Scientist: The target is a Bradyrhizobium sequence listed as glutamate 5-kinase, possibly just one domain. Our binder is a nanobody, numbered sequentially rather than by an antibody scheme.

Target: MLAEDLQGDIAELLDDPDYGRKVVLRREVPGTYDETTGATAPATQLSNTTRGLLLGYRDSLVDGTLIKRGDRKCILRVKGMTMSPQETDLLDVFDKTGKVITDTYTVVSFKTGELGGVPYLYTLQVRK

Starting binder: QVQLVESGGGLVQPGGSLRLSCAASRSISSGFTPGWYRQAPGKERESVASHRRYKPAEYADSVKGRFTISRDNAKNTVYLQMNSLKPEDTAVYYCTTYNDFINLHSWGQGTQVTVSS

A model of the two together, with the target as the first chain:
Amino acid sequence: MLAEDLQGDIAELLDDPDYGRKVVLRREVPGTYDETTGATAPATQLSNTTRGLLLGYRDSLVDGTLIKRGDRKCILRVKGMTMSPQETDLLDVFDKTGKVITDTYTVVSFKTGELGGVPYLYTLQVRK
Amino acid sequence: QVQLVESGGGLVQPGGSLRLSCAASRSISSGFTPGWYRQAPGKERESVASHRRYKPAEYADSVKGRFTISRDNAKNTVYLQMNSLKPEDTAVYYCTTYNDFINLHSWGQGTQVTVSS
């Protein structure tokens, strides 16, 4: 069993509209300083469109410090992604049509499921 | 959520056969592990059969060689073929499925199987 097999299983799950929603993970990347011109290049945007499923945390886990009321868990389809999640990334969650953003969250923390160093699952803790 | 509906239960004589069916309300092929549990009167619910993706089907020792789990992915249906039935197989049989990625465990309402002469 390879990481790619698990990626495929997760993709099939999250591509099903009964389970997944369109999401966009995005990050601003600061521009670099150019010593020749004395200027800093404009910031760029890094983003990946993928599928995600938002879940609640159990009430017993909500402690007001690490996991706050209203925090959500989001699993992501990894297949086809070129970026890995980072804290402070933004996550746009779309409606069933995939055209309207219903929520934008900030990534508070994340876990990576891996086999042989190959990611097959990202699990995010997200907060508004 | 996945709704599961069992059918095919009934009254049968010892040594007889039944085939249980379980229709799922939506796809259960991707990462879902279908299974069957049973609960006899006054006993704890027990696993009868399960078929994790990429592994051989697993069976309780008491039913090995007599019961066979299978599925038809085109119909989103899981089956339990029960042969050489014994009075000890009398129970309510529940179709189940579990998805490790989302920690989702779904149960049907159950179907009664009674093995009696």

Where is the site?

Colleague: Along a helical stretch near the target's N-terminus, with neighboring loops and strands. All the structures and outcomes are model predictions, untested by experiment. In the binder's CDR1, Arg26 and Ser30 hydrogen-bond to the target's Asp18 and Glu12, while Phe32 rests on Leu13 and Tyr19. In CDR2, Arg53 forms a salt bridge with the target's Asp9. In CDR3, Phe101 and Ile102 lie against mostly hydrophobic surface.

Scientist: Arg26 bonds to the target's Asp18 backbone, while CDR2's Lys55 has no stable partner. Do leucine in place of Arg26 and tyrosine in place of Lys55 disrupt association?

Colleague: No, they are predicted to promote it, and this becomes the working design. Leu26 rests against the target's Asp18, Tyr55 grazes Met1, and the binder's Tyr54 settles onto Asp9. Either substitution could be responsible.

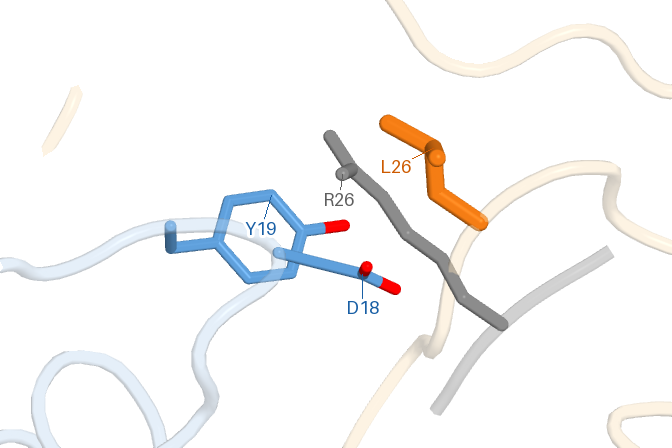
Leucine (orange) in place of Arg26 (gray), with the target's Asp18 and Tyr19 (blue). These views use one predicted model apiece and draw its polar contacts as dashes; only those that persist from model to model count as bonds in the text.

Scientist: The binder's Tyr54 touches the target's Met1, Asp5 and Asp9, hydrogen-bonding to Asp9. With arginine in place of Tyr54, does it hold on more tightly?

Colleague: Seemingly not; its predicted grip stays similar, so tyrosine remains. Arginine still touches Met1 and Asp5 and forms a salt bridge with Asp9, perhaps an even trade for the hydrogen bond.

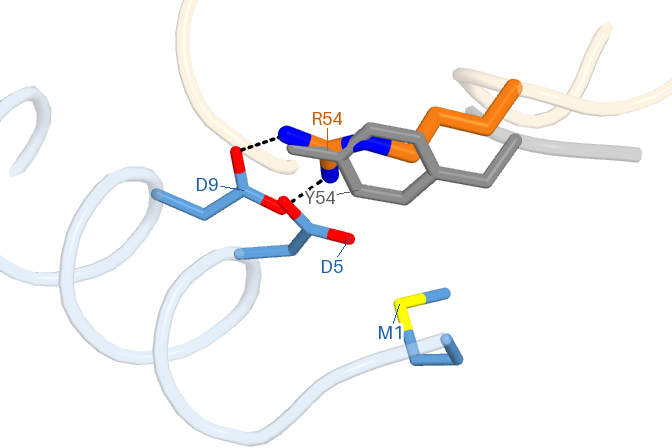
Arginine in place of Tyr54, with the target's Met1, Asp5 and Asp9.

Scientist: Arg53 now bridges to the target's Asp9 and Glu12. Would tyrosine in place of Arg53 improve our hit?

Colleague: No, a large predicted setback. The model cannot place the binder reliably. A neutral ring cannot form salt bridges, so the positive charge probably matters here.

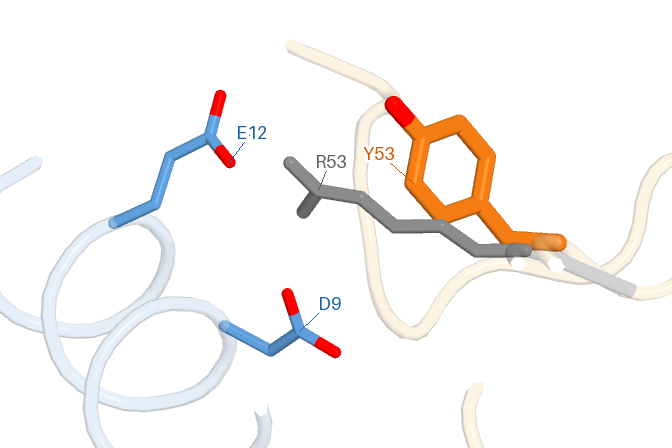
Tyrosine in place of Arg53, with the target's Asp9 and Glu12.

Scientist: Arg53 and Tyr54 both engage the target's Asp9, and Phe101 touches Asp9 and Ile10. Do valine in place of Arg53, phenylalanine in place of Tyr54 and methionine in place of Phe101 enhance binding?

Colleague: No, predicted binding falls sharply, with no convincing arrangement. Losing both a charge and a hydroxyl beside Asp9 could explain it, though the three effects are inseparable.

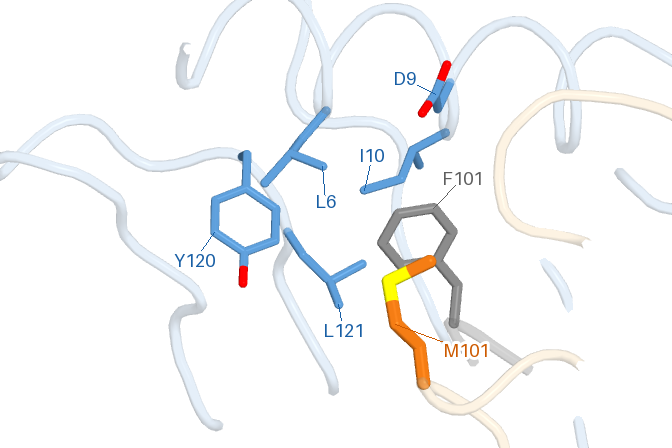
Methionine in place of Phe101, laid onto the earlier pose, with the target's Leu6, Asp9 and Ile10.

Scientist: CDR3's Asp100 makes no lasting contact. Does arginine in place of Asp100 weaken the interaction?

Colleague: No, the predicted interaction tightens, and we keep it. Arg100 only brushes the target's Leu6 and Tyr120, which explains little. Reversing a negative charge near an acidic helix may be what helps.

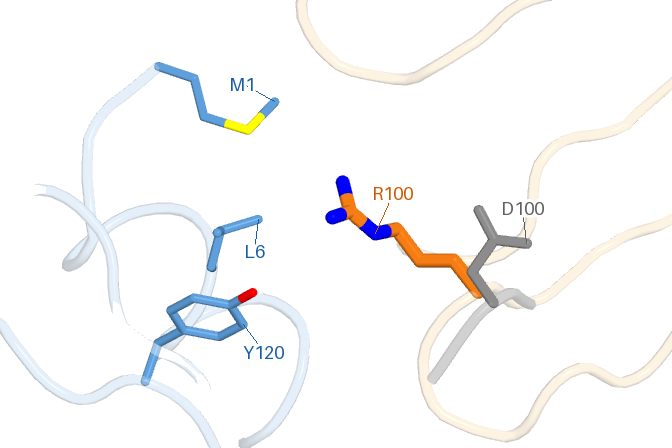
Arginine in place of Asp100, with the target's Met1, Leu6 and Tyr120.

Scientist: Leu26 rests on the target's Asp18 and Tyr19, and Arg53 retains its salt bridges. Quick question: do histidine in place of Leu26 and proline in place of Arg53 make it bind better?

Colleague: No, it is predicted to bind worse. His26 keeps only Asp18, Pro53 has no stable partner, and CDR3's contacts rearrange. The missing salt bridges are a likely cause, though histidine may contribute.

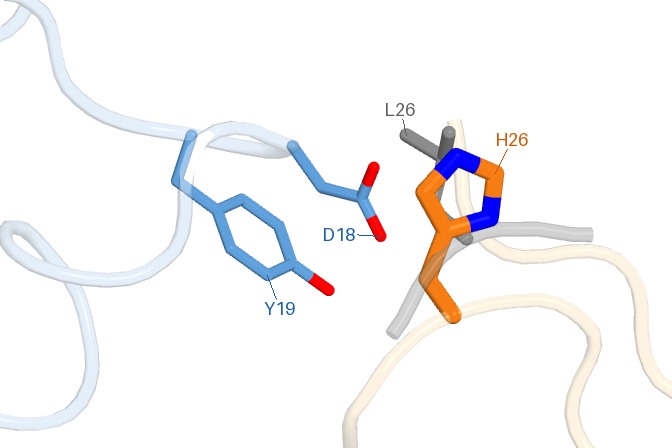
Histidine in place of Leu26, with the target's Asp18 and Tyr19.

Scientist: Tyr54 hydrogen-bonds to the target's Asp5 backbone and Asp9, Phe101 covers Leu6, Asp9 and Ile10, and Ile102 meets Leu53 and Leu55. Do leucine in place of Tyr54, leucine in place of Phe101 and valine in place of Ile102 disrupt association?

Colleague: Yes, severely in the prediction, leaving the binder's placement uncertain. Lost hydrogen bonds and smaller hydrophobic side chains might both contribute.

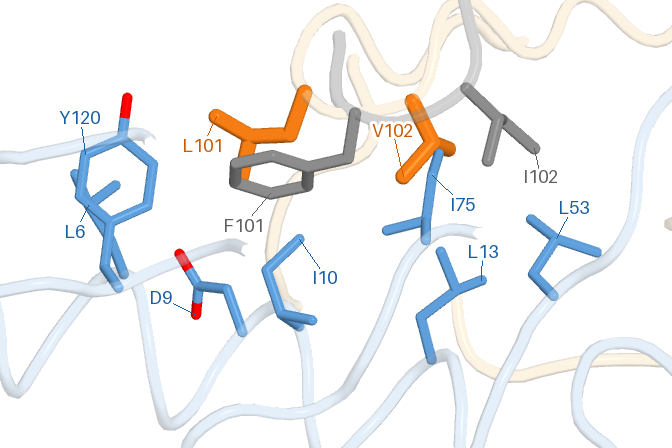
Leucine in place of Phe101 and valine in place of Ile102, with the target's Leu6, Ile10, Leu13 and Leu53.

Scientist: Ser30 skims the target's Glu12, CDR3's Asn99 skims Leu13, and Phe101 sits as before. With glycine in place of Ser30, valine in place of Asn99 and tryptophan in place of Phe101, does it hold more tightly?

Colleague: Seemingly not; its predicted grip loosens greatly. Gly30 and Val99 remain marginal. Trp101 touches the target's Ile10 and Leu121 but leaves Leu6 and Asp9, and Tyr54 also loses its packing on Asp9. The larger ring may fit poorly, but it isn't tested alone.

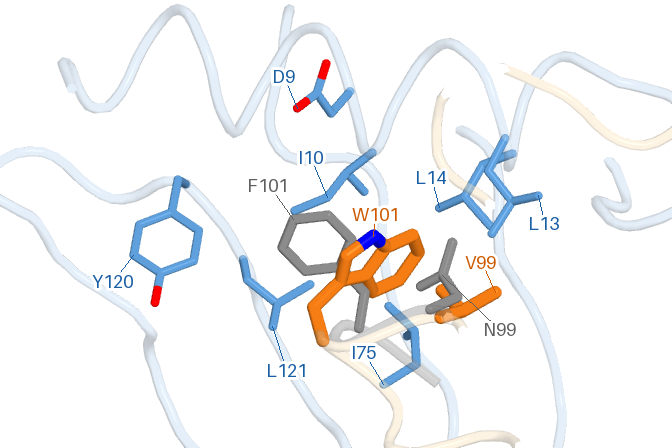
Tryptophan in place of Phe101 and valine in place of Asn99, with the target's Ile10, Leu13 and Leu121.

Scientist: CDR1's Gly31 hardly reaches the target's Glu12, while Arg53 and Phe101 flank Asp9. Would serine in place of Gly31, leucine in place of Arg53 and aspartate in place of Phe101 improve our hit?

Colleague: No, a major predicted setback, without a dependable pose. Plausibly it hurts both to remove the salt bridges and to push a negative charge against hydrophobic surface beside Asp9.

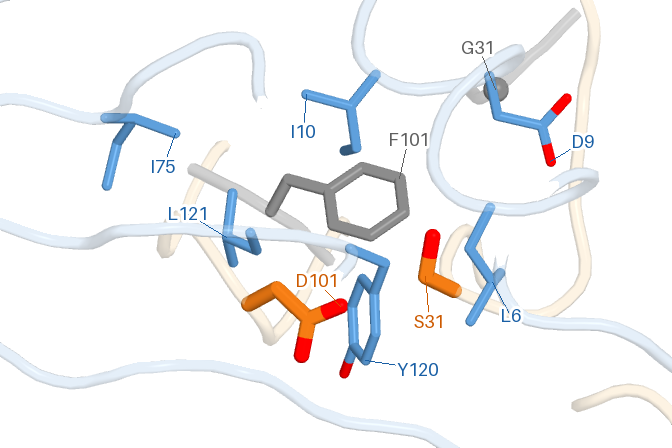
Aspartate in place of Phe101 and serine in place of Gly31, with the target's Leu6, Asp9 and Ile10.

Scientist: CDR1's Ser29 and Gly31 only graze the target's helix around Glu12, and Phe101 covers Leu6, Asp9 and Ile10. Do asparagine in place of Ser29, serine in place of Gly31 and isoleucine in place of Phe101 enhance binding?

Colleague: Yes, predicted binding is enhanced, and all three join the working design. Asn29 hydrogen-bonds to the target's Asp16 and Glu12 backbone, Ser31 nestles against Asp9 and Glu12, and Ile101 touches Asp9, Ile10 and Leu13. Arg100 gains a salt bridge with Asp9 as Tyr54 lets go of it. A closer CDR1 fit may help, but the credit belongs to the set.

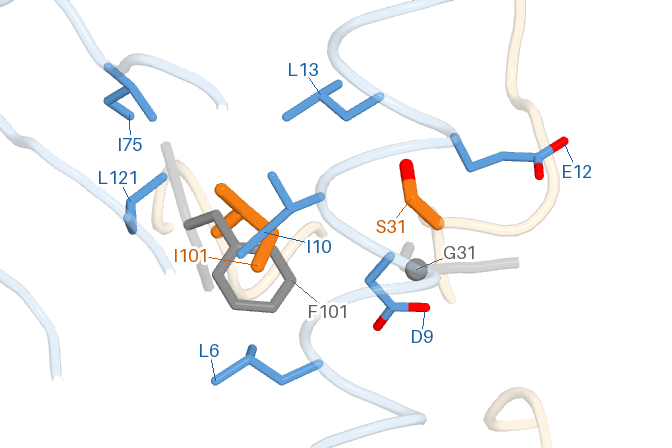
Isoleucine in place of Phe101 and serine in place of Gly31, with the target's Asp9, Ile10, Glu12 and Leu13.

Scientist: CDR1's Ser27 hydrogen-bonds to the target's Asp16 and, through backbone, to Asp18 and Tyr19. Ser31 lies against Asp9 and Glu12. Do threonine in place of Ser27 and leucine in place of Ser31 weaken the interaction?

Colleague: Yes, the predicted interaction is much weaker. The binder shifts: Thr27 bonds to the target's Glu12 instead, Leu31 meets Asp9, Ile10 and Leu13, and Asn29 loses Asp16. Extra bulk may push the loop out of register.

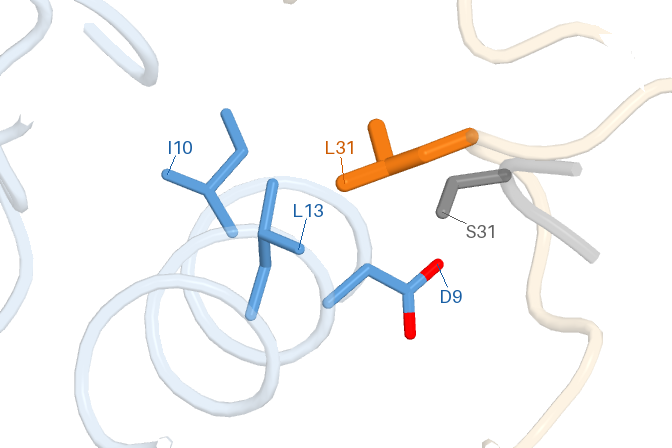
Leucine in place of Ser31, the old binder laid onto the new pose, with the target's Asp9, Ile10 and Leu13.

Scientist: Arg100 touches the target's Leu6 and pairs with Asp9. Does aspartate in place of Arg100 make it bind better?

Colleague: No, it is predicted to bind far worse. Asp100 finds no stable contact. Restoring the original residue removes the salt bridge and probably repels the target's Asp9.

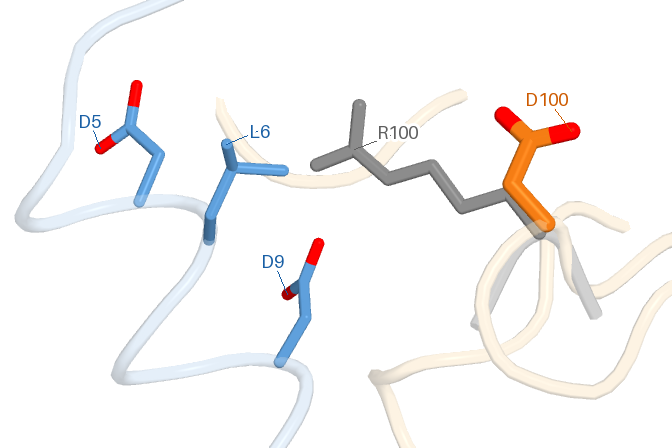
Aspartate in place of Arg100, with the target's Asp5, Leu6 and Asp9.

Scientist: CDR2's Arg52 has no consistent partner. Does tyrosine in place of Arg52 disrupt association?

Colleague: No, predicted association is promoted, so it carries forward. Tyr52 lies against the target's Met1 and Asp9 and hydrogen-bonds to Asp9. Tyr55 gains a hydrogen bond to Asp5, although Arg53 loses its bridge to Glu12. Apparently a well-placed ring and hydroxyl offer more than an unpaired charge.

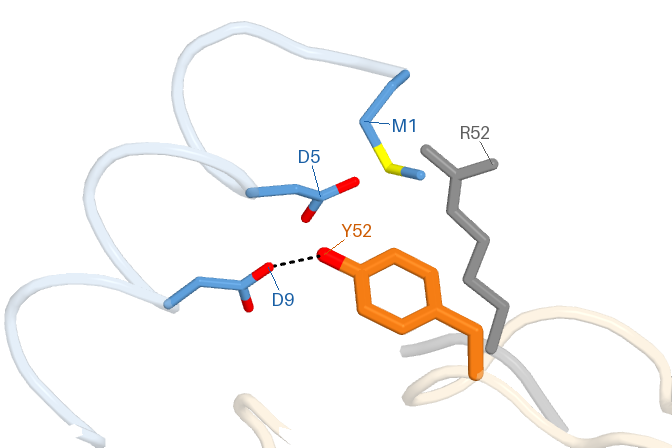
Tyrosine in place of Arg52, with the target's Met1, Asp5 and Asp9.

Scientist: Ile102 contacts the target's strand residues Leu53 and Leu55. With threonine in place of Ile102, does the binder hold more tightly?

Colleague: Seemingly yes, by the prediction, and threonine stays. It keeps only Leu55, which the binder's Leu104 now also touches. The smaller side chain may let CDR3 settle differently, but the contacts don't clearly explain the gain.

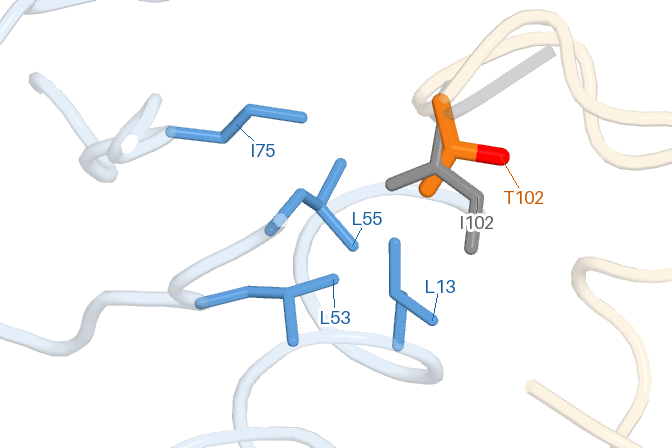
Threonine in place of Ile102, with the target's Leu13, Leu53, Leu55 and Ile75.

Scientist: Ser31 sits against the target's Asp9. Would tryptophan in place of Ser31 improve our hit?

Colleague: No, a large predicted setback, with no trustworthy placement. There is probably too little room against the helix for so big a ring.

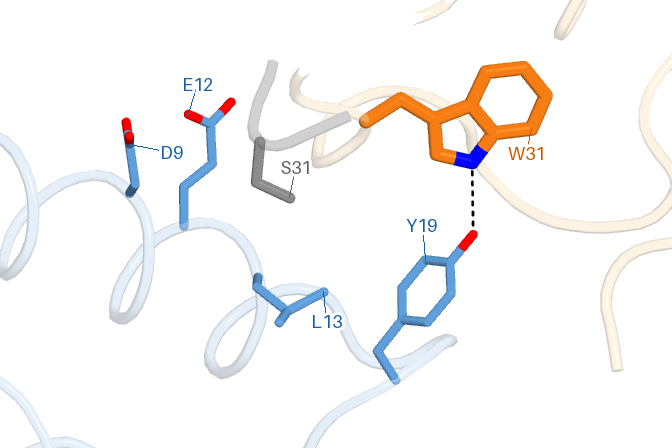
Tryptophan in place of Ser31, with the target's Asp9, Glu12, Leu13 and Tyr19.

Scientist: Tyr55 bonds to the target's Asp5, and Arg100 touches Met1 and Leu6 while pairing with Asp9. Do methionine in place of Tyr55 and isoleucine in place of Arg100 enhance binding?

Colleague: No, they greatly reduce predicted binding. Met55 has no steady partner, Ile100 scarcely reaches Asp9, and Asn29 loses its bonds to the target's Glu12 and Asp16. Neither new side chain can hydrogen-bond to an aspartate, which likely matters.

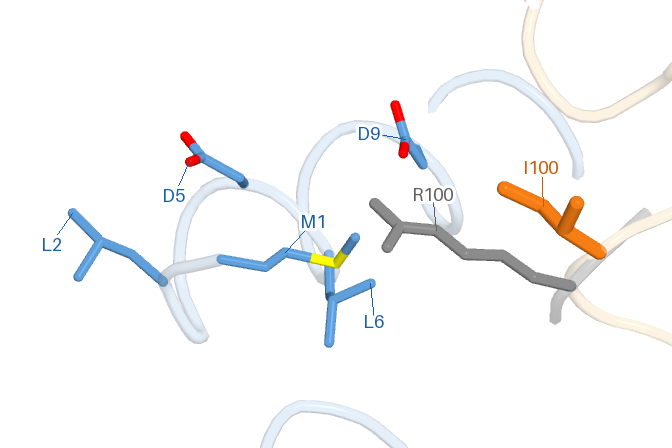
Isoleucine in place of Arg100, with the target's Met1, Asp5, Leu6 and Asp9.

Scientist: Ser31 and Arg100 both meet the target's Asp9. Do valine in place of Ser31 and isoleucine in place of Arg100 weaken the interaction?

Colleague: Yes, the model weakens it greatly. The binder moves, with Val31 on the target's Asp9 and Ile10, Ile100 disengaged, and Ser27 losing its bonds to Asp16 and Asp18. Crowding at 31 and lost charge at 100 would each fit the earlier designs.

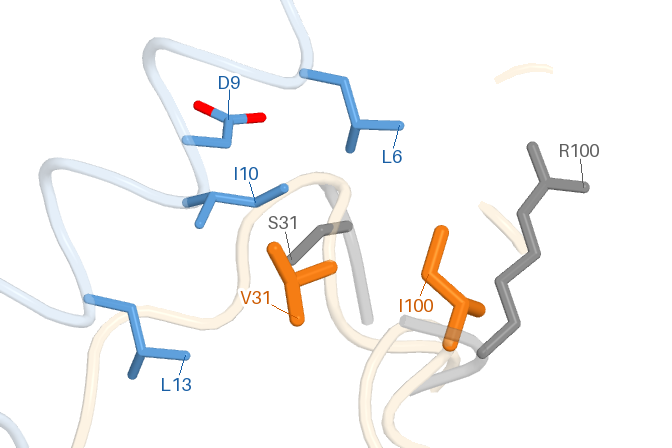
Valine in place of Ser31 and isoleucine in place of Arg100, the old binder laid onto the new pose, with the target's Leu6, Asp9 and Ile10.

Scientist: Phe32 rests on the target's Leu13 and Tyr19. Does valine in place of Phe32 make it bind better?

Colleague: No, predicted binding is far worse. Val32 just brushes Tyr19, and the binder's Asn29, Ser30 and Ser31 lose contacts with the helix. The ring probably both covers hydrophobic surface and braces CDR1.

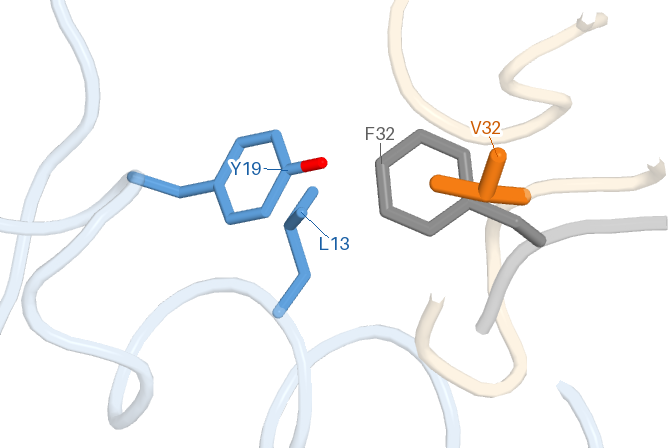
Valine in place of Phe32, with the target's Leu13 and Tyr19.

Scientist: Which design is best overall?

Colleague: The working design, with Leu26, Asn29, Ser31, Tyr52, Tyr55, Arg100, Ile101 and Thr102. It is predicted to bind far better than the start, with a confidently modelled interface.

Final binder: QVQLVESGGGLVQPGGSLRLSCAASLSINSSFTPGWYRQAPGKERESVASHYRYYPAEYADSVKGRFTISRDNAKNTVYLQMNSLKPEDTAVYYCTTYNRITNLHSWGQGTQVTVSS

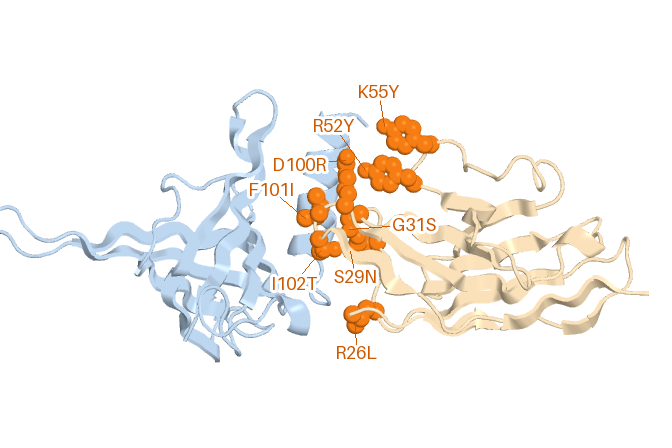
The final complex, target pale blue and binder pale orange, with side chains that differ from the start as orange spheres.

Scientist: What does this target want from a binder?

Colleague: The predictions favor surrounding the target's Asp9 with arginines at binder positions 53 and 100 and a tyrosine at 52, with Tyr55 bonding to Asp5. In CDR1, they favor compact polar residues at 27 and 29 for the target's Asp16, serine at 31, and Phe32's ring over Leu13 and Tyr19. In CDR3, Ile101 covers the target's Ile10 and Leu13, and threonine beats isoleucine at 102 beside Leu55. Support for the choices at 27, 29, 31, 55 and 101 comes partly or wholly from combined substitutions. The predictions argue against removing either arginine, putting acidic residues near the target's Asp9, adding bulk at 31 or shrinking Phe32.